The target is a bacterial nitroreductase, with this sequence: MTSPNNFDNRLEARAELSVSAAVDQRFSARAFLETPVDPALLREILQQAGRAPSGGNVQPWNVIAVAGAPLADLKTRMAARVLKPDPQDLPGYAIYPPHLWEPHRSARFEIGEQLYGALGIARDNKPGRMQQFARNFAAFGAPLLLFVYIDKRMGPPQWSDVGMWLQTLMLLLKARGLDSCAQEAWSLFPHSVAQTTQPDDDWLLFCGVSIGYADPRAPENQFRSARLPLAQWARFVGC

The starting minibinder has this sequence: NQEIENRLIDLMFLLYEIIMTDFDTAEKIKEAKKQFKEIVKMAKKQDVSEDIKNMIQFSYNILSLLIEFENNS

The predicted pose of the binder on its target:
């Protein structure tokens, strides 16, 4: 059965994807179209994302959405700060242990090589890899960026709760025909971000989320990350 | 000095590489420490710009975070 308006079945699907379909289709987009995100749609999705569970219903997520001229100003600031950083930019946490072990180390290496392979950037092309790193701070061309914060006094269970909220958001975005990329790289520049977002003093920057419509022609949007086999991370006792 | 700045740019990109996607982080952290020590020695021997001081401070902040995690791992 087809919609009477028949623009594209994607318009009908924007309202409803099954949970399974959203899980299968969500990916980390690394090139976005300039098409703006409807502010009313954003608010509707964010309201629904607030249904994410948390321990004791503490709801430890805080978000600041940035678009339009303030986002353009931030992107310009960041183009300068990657090469000439502000000394007040002090990362609030380490993104990875400095000595990852297997299977995590190989998984991290392989996804990096898939990205650079798709872009045609050789391992020894340092200027090319630096330019790709810098694209994080242009939001990969996205017209909307959400900054995700947690109060610095929160502990590991609350960080896990923010992760559940973040995945809930990304699935809801996908169900509405939007694409996203969560970027912990923003946590390297919390002061530079704060010059735009002006967060509460106790809020620690966890990540930015680029939001928009993925460019379907970009090669960096064409691959999907592999997953470890179930046997490597699950064991069964009595089942 | 342009040479100090160029070395700092190389160090900062090595640190960004360690943070994001790197395979041999132990050896790269060791290399980053060596480069940082050399840069500080060069910077002590001359009058350096505010930009260079800021780049040194930023590199130190990242290195200190990486070393702290290494010691706790």
């Amino acid at each position: 059965m087809t919609s009477p308006n028949n623009f594209d079945n994607r318009l009908e699907a924007r309202a409803e994807l099954s949970v399974s379909a959203a899980v299968d289709q969500r990916f980390s987009a690394r090139a976005f179209l300039e098409t703006p995100v409807d502010p009313a749609l954003l608010r509707e999705i964010l309201q629904q994302a607030g249904r994410a569970p948390s321990g004791g219903n503490v709801q430890p997520w805080n978000v600041i959405a940035v678009a339009g001229a303030p986002l353009a100003d931030l992107k310009t600031r960041m183009a300068a700060r990657v090469l000439k950083p502000d000394p007040q930019d002090l990362p609030g946490y380490a993104i990875y242990p400095p000595h990852l072990w297997e299977p995590h180390r190989s998984a991290r290496f392989e996804i990096g090589e898939q990205l650079y392979g798709a872009l045609g950037i050789a391992r020894d092309n340092k200027p090319g890899r630096m330019q790709q790193f810098a694209r994080n701070f242009a939001a990969f061309g996205a017209p909307l960026l959400l900054f995700v914060y947690i109060d610095k006094r929160m502990g590991p269970p609350q960080w896990s709760d923010v992760g559940m909220w973040l995945q809930t958001l990304m699935l809801l975005l996908k169900a509405r025909g939007l694409d996203s990329c969560a970027q912990e790289a923003w946590s390297l520049f919390p002061h530079s971000v704060a010059q735009t977002t002006q967060p509460d003093d106790d809020w620690l920057l966890f990540c930015g989320v680029s939001i928009g419509y993925a460019d379907p022609r970009a090669p960096e949007n064409q691959f999907r990350s592999a997953r470890l086999p179930l046997a490597q991370w699950a064991r069964f006792v009595g089942c | 000095n342009q040479e100090i700045e160029n070395r700092l740019i190389d160090l900062m990109f090595l640190l960004y590489e360690i943070i994001m996607t790197d395979f041999d982080t132990a050896e790269k952290i060791k290399e980053a420490k060596k480069q940082f020590k050399e840069i500080v020695k060069m910077a002590k021997k001359q009058d350096v710009s505010e930009d260079i001081k800021n780049m040194i401070q930023f590199s130190y902040n990242i290195l200190s975070l990486l070393i702290e995690f290494e010691n706790n791992s």

All structures and binding effects here are model predictions, and experiments might show something different.

In the starting binder, the first parent sequence, Phe23 rests on target Phe109, Ala26 grazes target His99, and Phe58 lies against target Pro85, Asp89 and Phe189. Is a gain, a loss or no change predicted from Phe23Leu + Ala26Ser + Phe58Arg?

A large loss. Ser26 and Arg58 form new hydrogen bonds to the target, but Leu23 leaves target Phe109 and Arg58 leaves target Phe189. The polar contacts probably cannot make up for the lost aromatic packing.

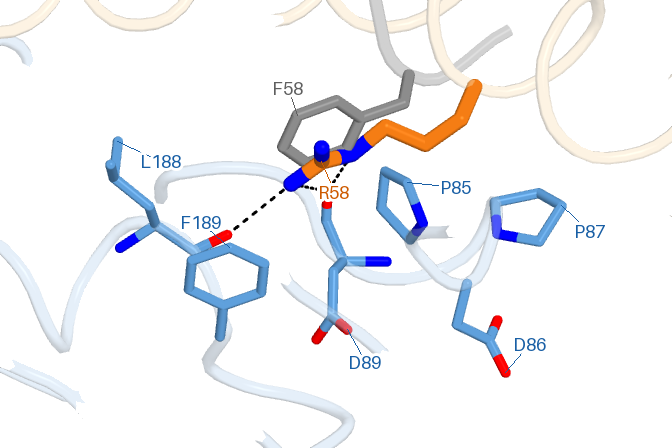
Phe58Arg is shown near target Pro85, Asp89 and Phe189, with the old side chain gray, the new one orange and target residues blue. Here and below, any dashes link polar atoms that lie close in one sampled model; some don't hold up in repeat predictions, and the text doesn't count them.

Binder Met20 touches target Phe133 and hydrogen-bonds through its backbone to target Arg108, Phe58 meets target Pro85, Asp89 and Phe189, and Leu65 meets target Tyr93 and Ala94. Is the binder predicted to bind better with Met20Val + Phe58Lys + Leu65Phe?

No, far worse. This variant cannot be placed reliably on the target, so its contacts are unknown. Shortening one nonpolar side chain and replacing another with a charged one may remove too much packing.

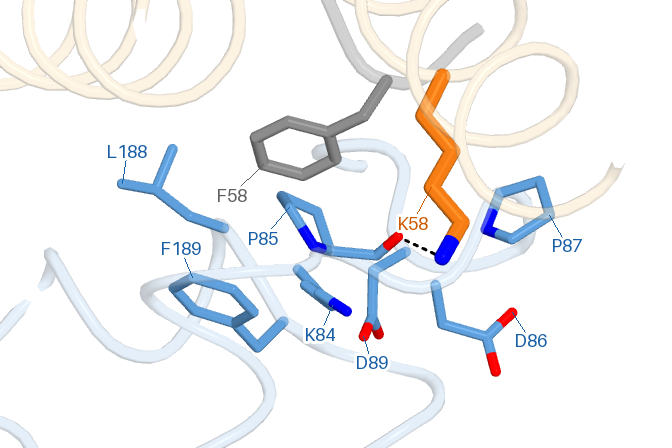
Phe58Lys is shown among target Pro85, Asp89 and Phe189.

Binder Met20 contacts target Arg108 and Phe133, while Glu70 hydrogen-bonds to target His99. Is Met20Ile + Glu70Leu likely to gain or lose affinity?

It is predicted to lose affinity. Ile20 touches target Phe133 and Ala185, and Leu70 touches target Pro98 and His99, but the hydrogen bonds at both positions disappear. Leucine's side chain cannot form one, and branched isoleucine may fit less easily than flexible methionine.

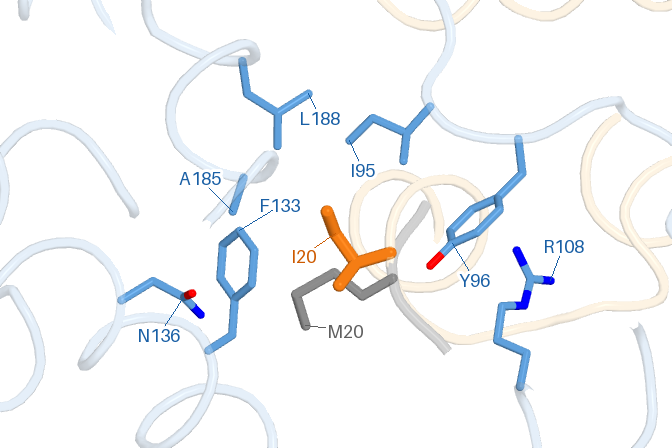
Met20Ile is shown with target Arg108, Phe133 and Ala185.

Binder Thr21 only brushes target Arg108 and Tyr116. Would Thr21Trp strengthen the binder's grip?

No, predicted binding stays roughly where it was. Trp21 lies against target Tyr116 and hydrogen-bonds to it, while binder Leu65 loses target Tyr93. These changes may offset each other, and the edit is not kept.

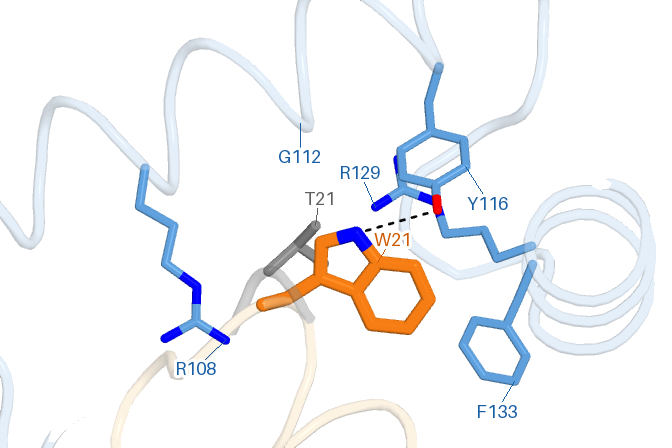
Thr21Trp is shown beside target Arg108 and Tyr116.

Binder Ile19 sits against target Ile95 and Leu188, with its backbone bonded to target Arg108. Leu66 skims target Pro98, and Phe69 covers target Ala94 and Tyr96 through Pro98. Would Ile19Arg + Leu66Arg + Phe69Ile be preferred over the parent sequence?

No, the parent sequence is predicted to bind far better. No dependable arrangement of the complex emerges. Bringing two positive charges toward largely nonpolar surface while removing an aromatic ring is a plausible cause.

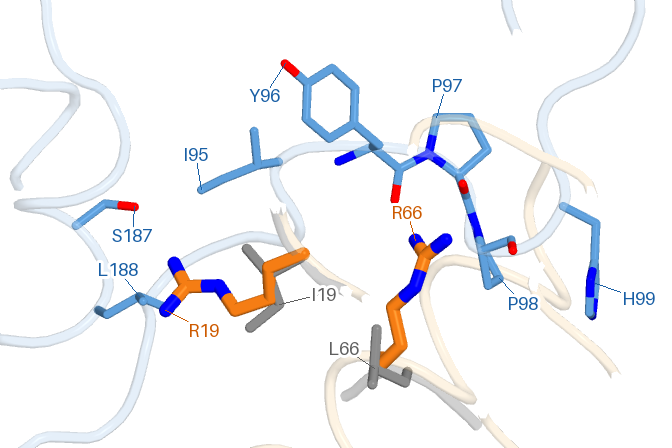
Ile19Arg + Leu66Arg is laid onto the pose of the parent sequence, near target Ile95, Pro98 and Leu188.

Binder Asp51 forms a salt bridge with target Lys84, while Ile9 lightly touches target Leu83 and Met55 grazes target Leu83 and Pro85. Would Ile9Met + Asp51Ser + Met55Val be a gain or a loss for binding?

A large predicted loss. Met9 settles on target Leu83, but Ser51 gives up the salt bridge and Val55 makes little contact. Binder Tyr16 also loses target Leu188, and binder Ile19 loses target Ile95, so the cause may be a broader shift in how the helices sit.

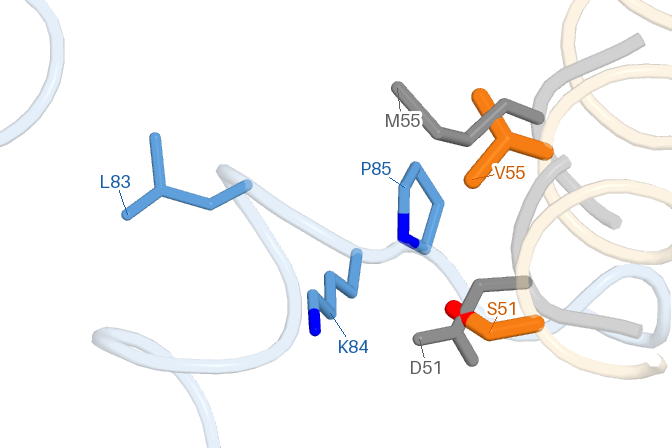
Asp51Ser + Met55Val is shown with target Leu83, Lys84 and Pro85.

Binder Ala26 hardly reaches target His99. Is a gain, a loss or no change expected from Ala26Tyr?

Essentially no change. Tyr26 leans on target His99 and binder Asp22 picks up target Leu100, but extra packing here seems to add little. The starting design remains the parent sequence.

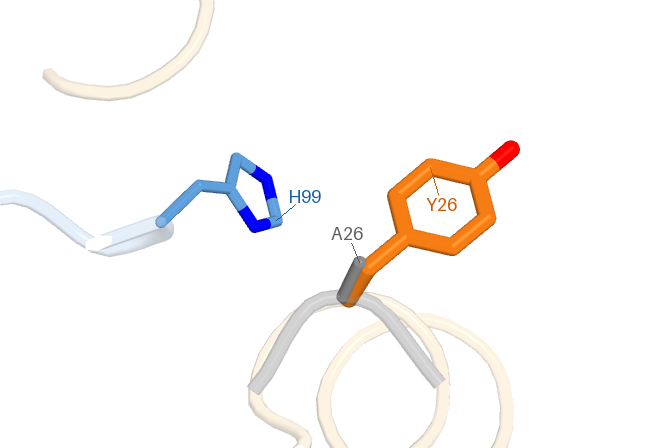
Ala26Tyr is shown next to target His99.

On the binder's third helix, Phe58 touches target Pro85, Asp89 and Phe189, and Phe69 touches target Ala94 and Tyr96 through Pro98. Does the binder bind better with Phe58Tyr + Phe69Trp?

Yes, it is predicted to bind far better, and this variant becomes the parent sequence. Tyr58 lies along target Pro85, Pro87 and Asp89, while Trp69 meets target Pro91, Tyr93 and Ala94. Binder Met20 also gains target Ile95 and Leu188. Aromatic faces pair well with proline rings, which may explain why these larger side chains suit this loop, though neither edit can be credited alone.

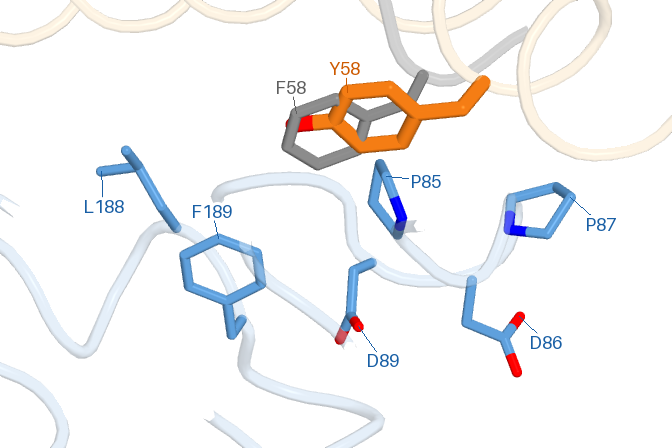
Phe58Tyr is shown with target Pro85, Pro87 and Asp89.

Binder Asp22 now touches target Leu100 and hydrogen-bonds to its backbone, and Ile62 rests on target Leu90 and Pro91. Is Asp22Trp + Ile62Asp likely to gain or lose affinity?

It is predicted to lose a great deal. Trp22 trades the hydrogen bond for packing against target Tyr96 and Pro98, and Asp62 keeps only faint contact with target Leu90 and Pro91. Bulk in the binder's loop, a charge beside nonpolar target residues, or both could be responsible.

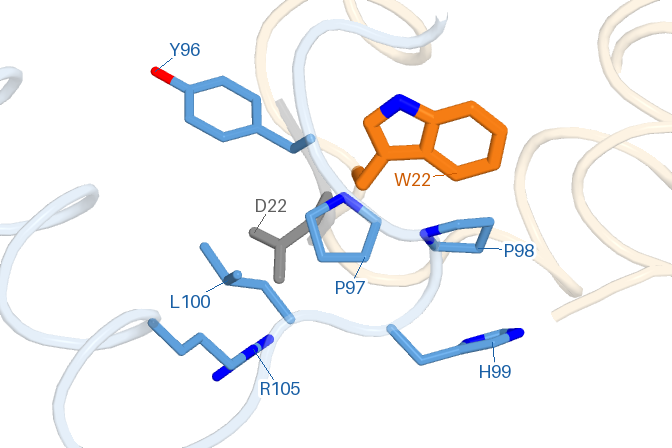
Asp22Trp is shown near target Tyr96, Pro98 and Leu100.

On the binder's first helix, Phe13 meets target Leu83 and Met130, and Ile19 meets target Leu188. Tyr16 touches target Val82, Phe133 and Phe189 and hydrogen-bonds to the Val82 backbone. Would Phe13Met + Tyr16Phe + Ile19Ala strengthen the grip?

No, the modelled grip weakens sharply. Phe16 keeps its aromatic neighbours but has no hydroxyl for the hydrogen bond. Met13 exchanges target Leu83 for Lys126, and Ala19 makes only glancing contacts. Losing the hold on target Val82 and Leu83 is a likely contributor.

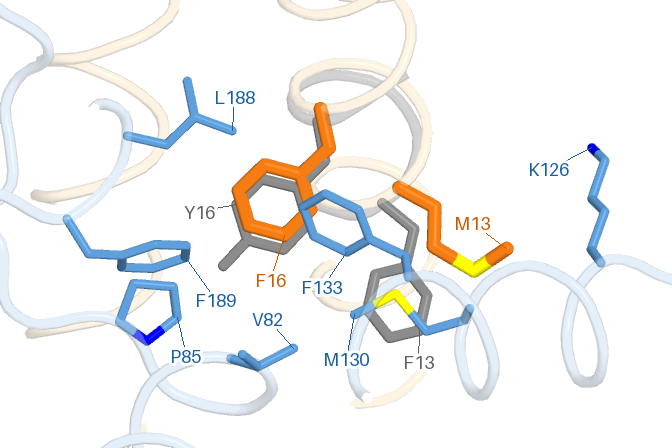
Phe13Met + Tyr16Phe is shown among target Val82, Met130, Phe133 and Phe189.

Binder Ile19 contacts target Leu188, Asn54 contacts target Pro87, and Ile62 contacts target Leu90 and Pro91. Would Ile19Ala + Asn54Gln + Ile62Met be preferred over the parent sequence?

Yes, it is predicted to bind better, and all three edits are carried forward. Each new side chain keeps the same partners, so those contacts do not explain the gain. Nearby, binder Asp22 gains a salt bridge with target Arg108 and now bonds backbone to backbone with target Leu100, suggesting that the binder's loop settles differently.

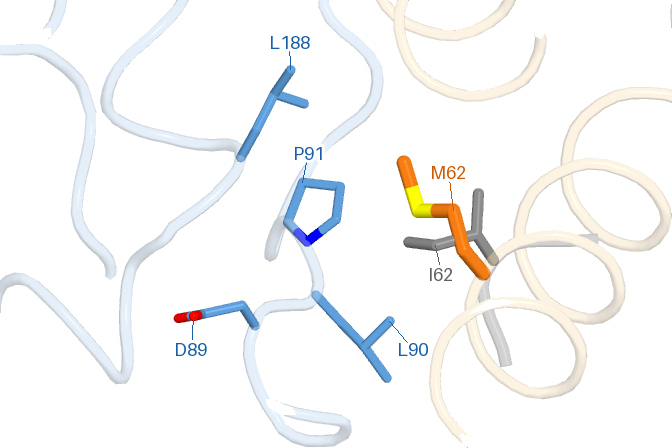
Ile62Met is shown beside target Leu90 and Pro91.

Besides making that salt bridge and backbone bond, binder Asp22 presses against target Tyr96, Leu100 and Arg108. Would Asp22Gly be a gain or a loss for binding?

A predicted gain, and the edit joins the parent sequence. The salt bridge goes, but Gly22 bonds backbone to backbone with both target His99 and Leu100, and binder Phe23 gains packing against target Arg108 and Phe109. Glycine's small size and freedom to bend probably let the two backbones pair more closely.

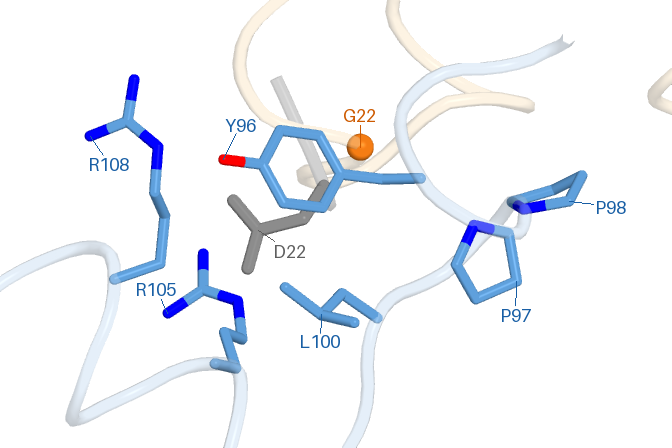
Asp22Gly is shown with target Tyr96, Leu100 and Arg108.

Binder Glu5 forms a salt bridge with target Lys84, and Ser73 touches target Pro98. Is a gain, a loss or no change predicted from Glu5Gln + Ser73Thr?

No real change, and neither edit is kept. Thr73 stays on target Pro98, while Gln5 only brushes target Lys84. The lost bridge seems dispensable, perhaps because binder Asp51 also pairs with that lysine.

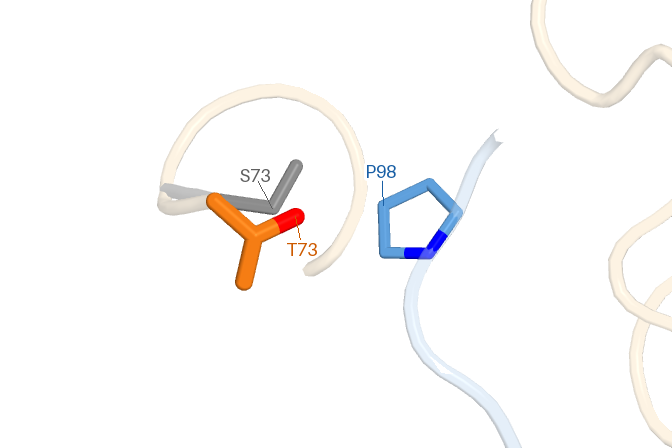
Ser73Thr is shown next to target Pro98.

Binder Met62 lies against target Leu90 and Pro91. Does the binder bind better with Met62Ser?

No, computed binding is about the same, and Met62 stays. Ser62 scarcely reaches target Leu90, so packing from this position appears optional. The earlier loss with Asp22Trp + Ile62Asp therefore more likely reflects the charge or the tryptophan than the missing nonpolar contact.

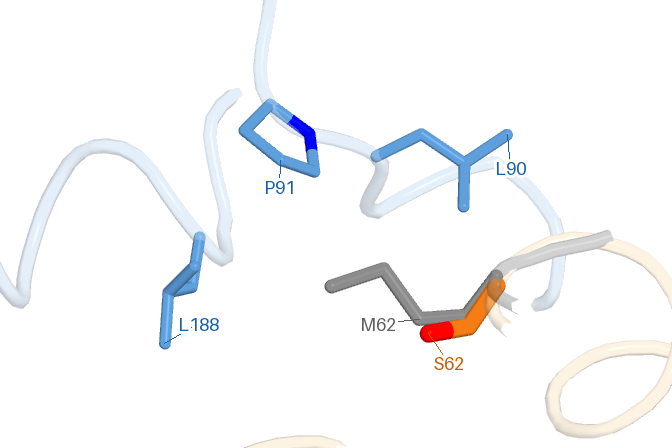
Met62Ser is shown with target Leu90, Pro91 and Leu188.

Binder Phe23 rests on target Arg105, Arg108 and Phe109, Asp51 pairs with target Lys84, and Gln54 touches target Pro87. Is Phe23Ile + Asp51Pro + Gln54Arg likely to gain or lose affinity?

Likely neither: predicted affinity holds, and the parent sequence stands. Ile23 keeps the same partners. Pro51 has no lasting contact with the target, while Arg54 stays on target Pro87 and adds a salt bridge to target Asp86. One charge pair may compensate for the other.

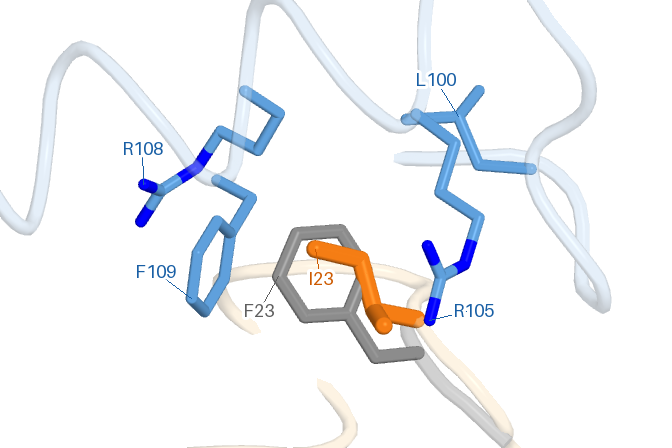
Phe23Ile is shown among target Arg105, Arg108 and Phe109.

Binder Met20 nestles against target Ile95, Ala185 and Leu188, with its backbone bonded to target Arg108. Met55 touches target Lys84, and Gln57 touches target Pro87. Would Met20Trp + Met55Glu + Gln57Trp strengthen the grip?

No, it weakens the predicted grip. Trp20 exchanges target Leu188 for Phe133, Glu55 largely withdraws from target Lys84, and Trp57 stays on target Pro87. Binder Phe13 loses target Val82 and Phe133, and binder Gly22 loses its bond to target His99. A bulky ring at position 20 may displace its neighbours, although the other edits could contribute.

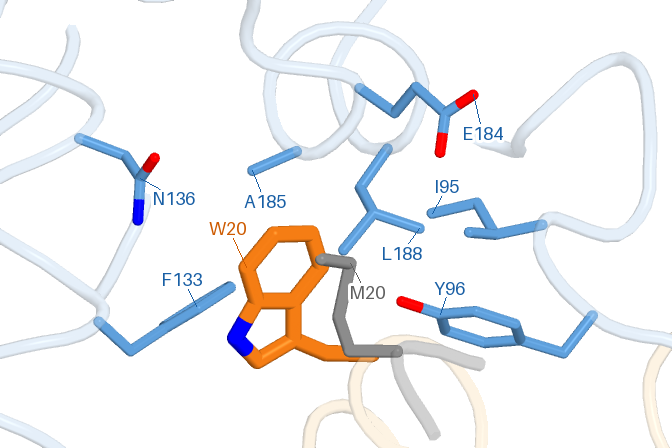
Met20Trp is shown with target Ile95, Phe133, Ala185 and Leu188.

Binder Phe23 contacts target Arg105, Arg108 and Phe109. Ala26 grazes target His99, which Glu70 both leans on and hydrogen-bonds to. Would Phe23Tyr + Ala26Gly + Glu70Asp be preferred over the parent sequence?

No, neither is predicted to bind better, so the edits are not kept. Tyr23 retains its partners, Gly26 remains marginal, and Asp70 keeps the hydrogen bond with less packing. These conservative edits probably preserve what matters at each position.

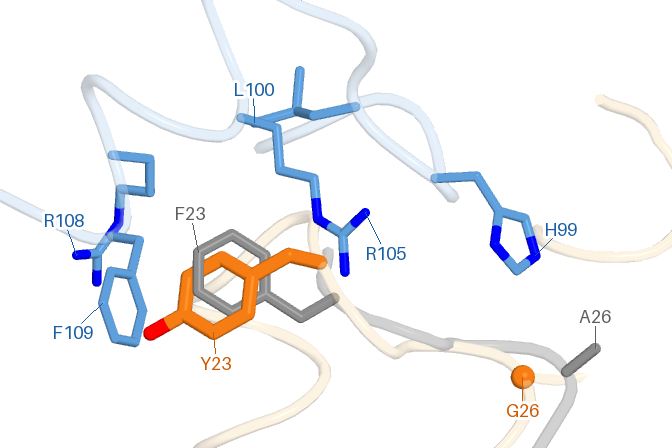
Phe23Tyr + Ala26Gly is shown near target His99, Arg105, Arg108 and Phe109.

Which design comes out best overall? It carries Ile19Ala + Asp22Gly + Asn54Gln + Phe58Tyr + Ile62Met + Phe69Trp, has a confidently modelled interface, and is predicted to bind far better than the start.

Its sequence is: NQEIENRLIDLMFLLYEIAMTGFDTAEKIKEAKKQFKEIVKMAKKQDVSEDIKQMIQYSYNMLSLLIEWENNS

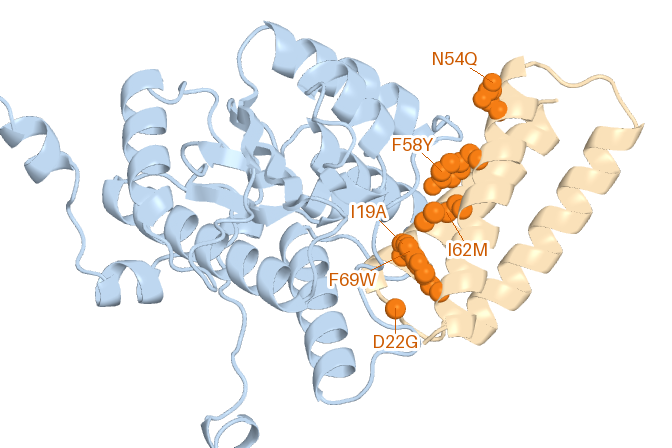
The whole final complex is shown with the target pale blue, the binder pale orange and the side chains that differ from the start as orange spheres.

What does this target want from a binder? The predictions favor aromatic side chains along the target's proline-rich stretch from Pro85 to Ala94, supplied by binder Tyr58 and Trp69 together. They also favor glycine at binder position 22, whose backbone pairs with target His99 and Leu100. On the binder's first helix, they support keeping Phe13, the hydrogen-bonding Tyr16 and the flexible Met20 against the nonpolar surface around target Val82, Ile95 and Phe133, though this evidence comes from combined edits.

Binder position 23 accepts phenylalanine, tyrosine or isoleucine, and either acidic side chain at position 70 can hydrogen-bond to target His99. Extra bulk at binder positions 21 and 26 brings no predicted benefit, and either salt bridge to target Lys84 appears expendable. The changes to avoid, each seen only alongside other edits, are positive charge at binder positions 19, 58 and 66, negative charge at 62, tryptophan at 22, and branched or very bulky side chains at 20.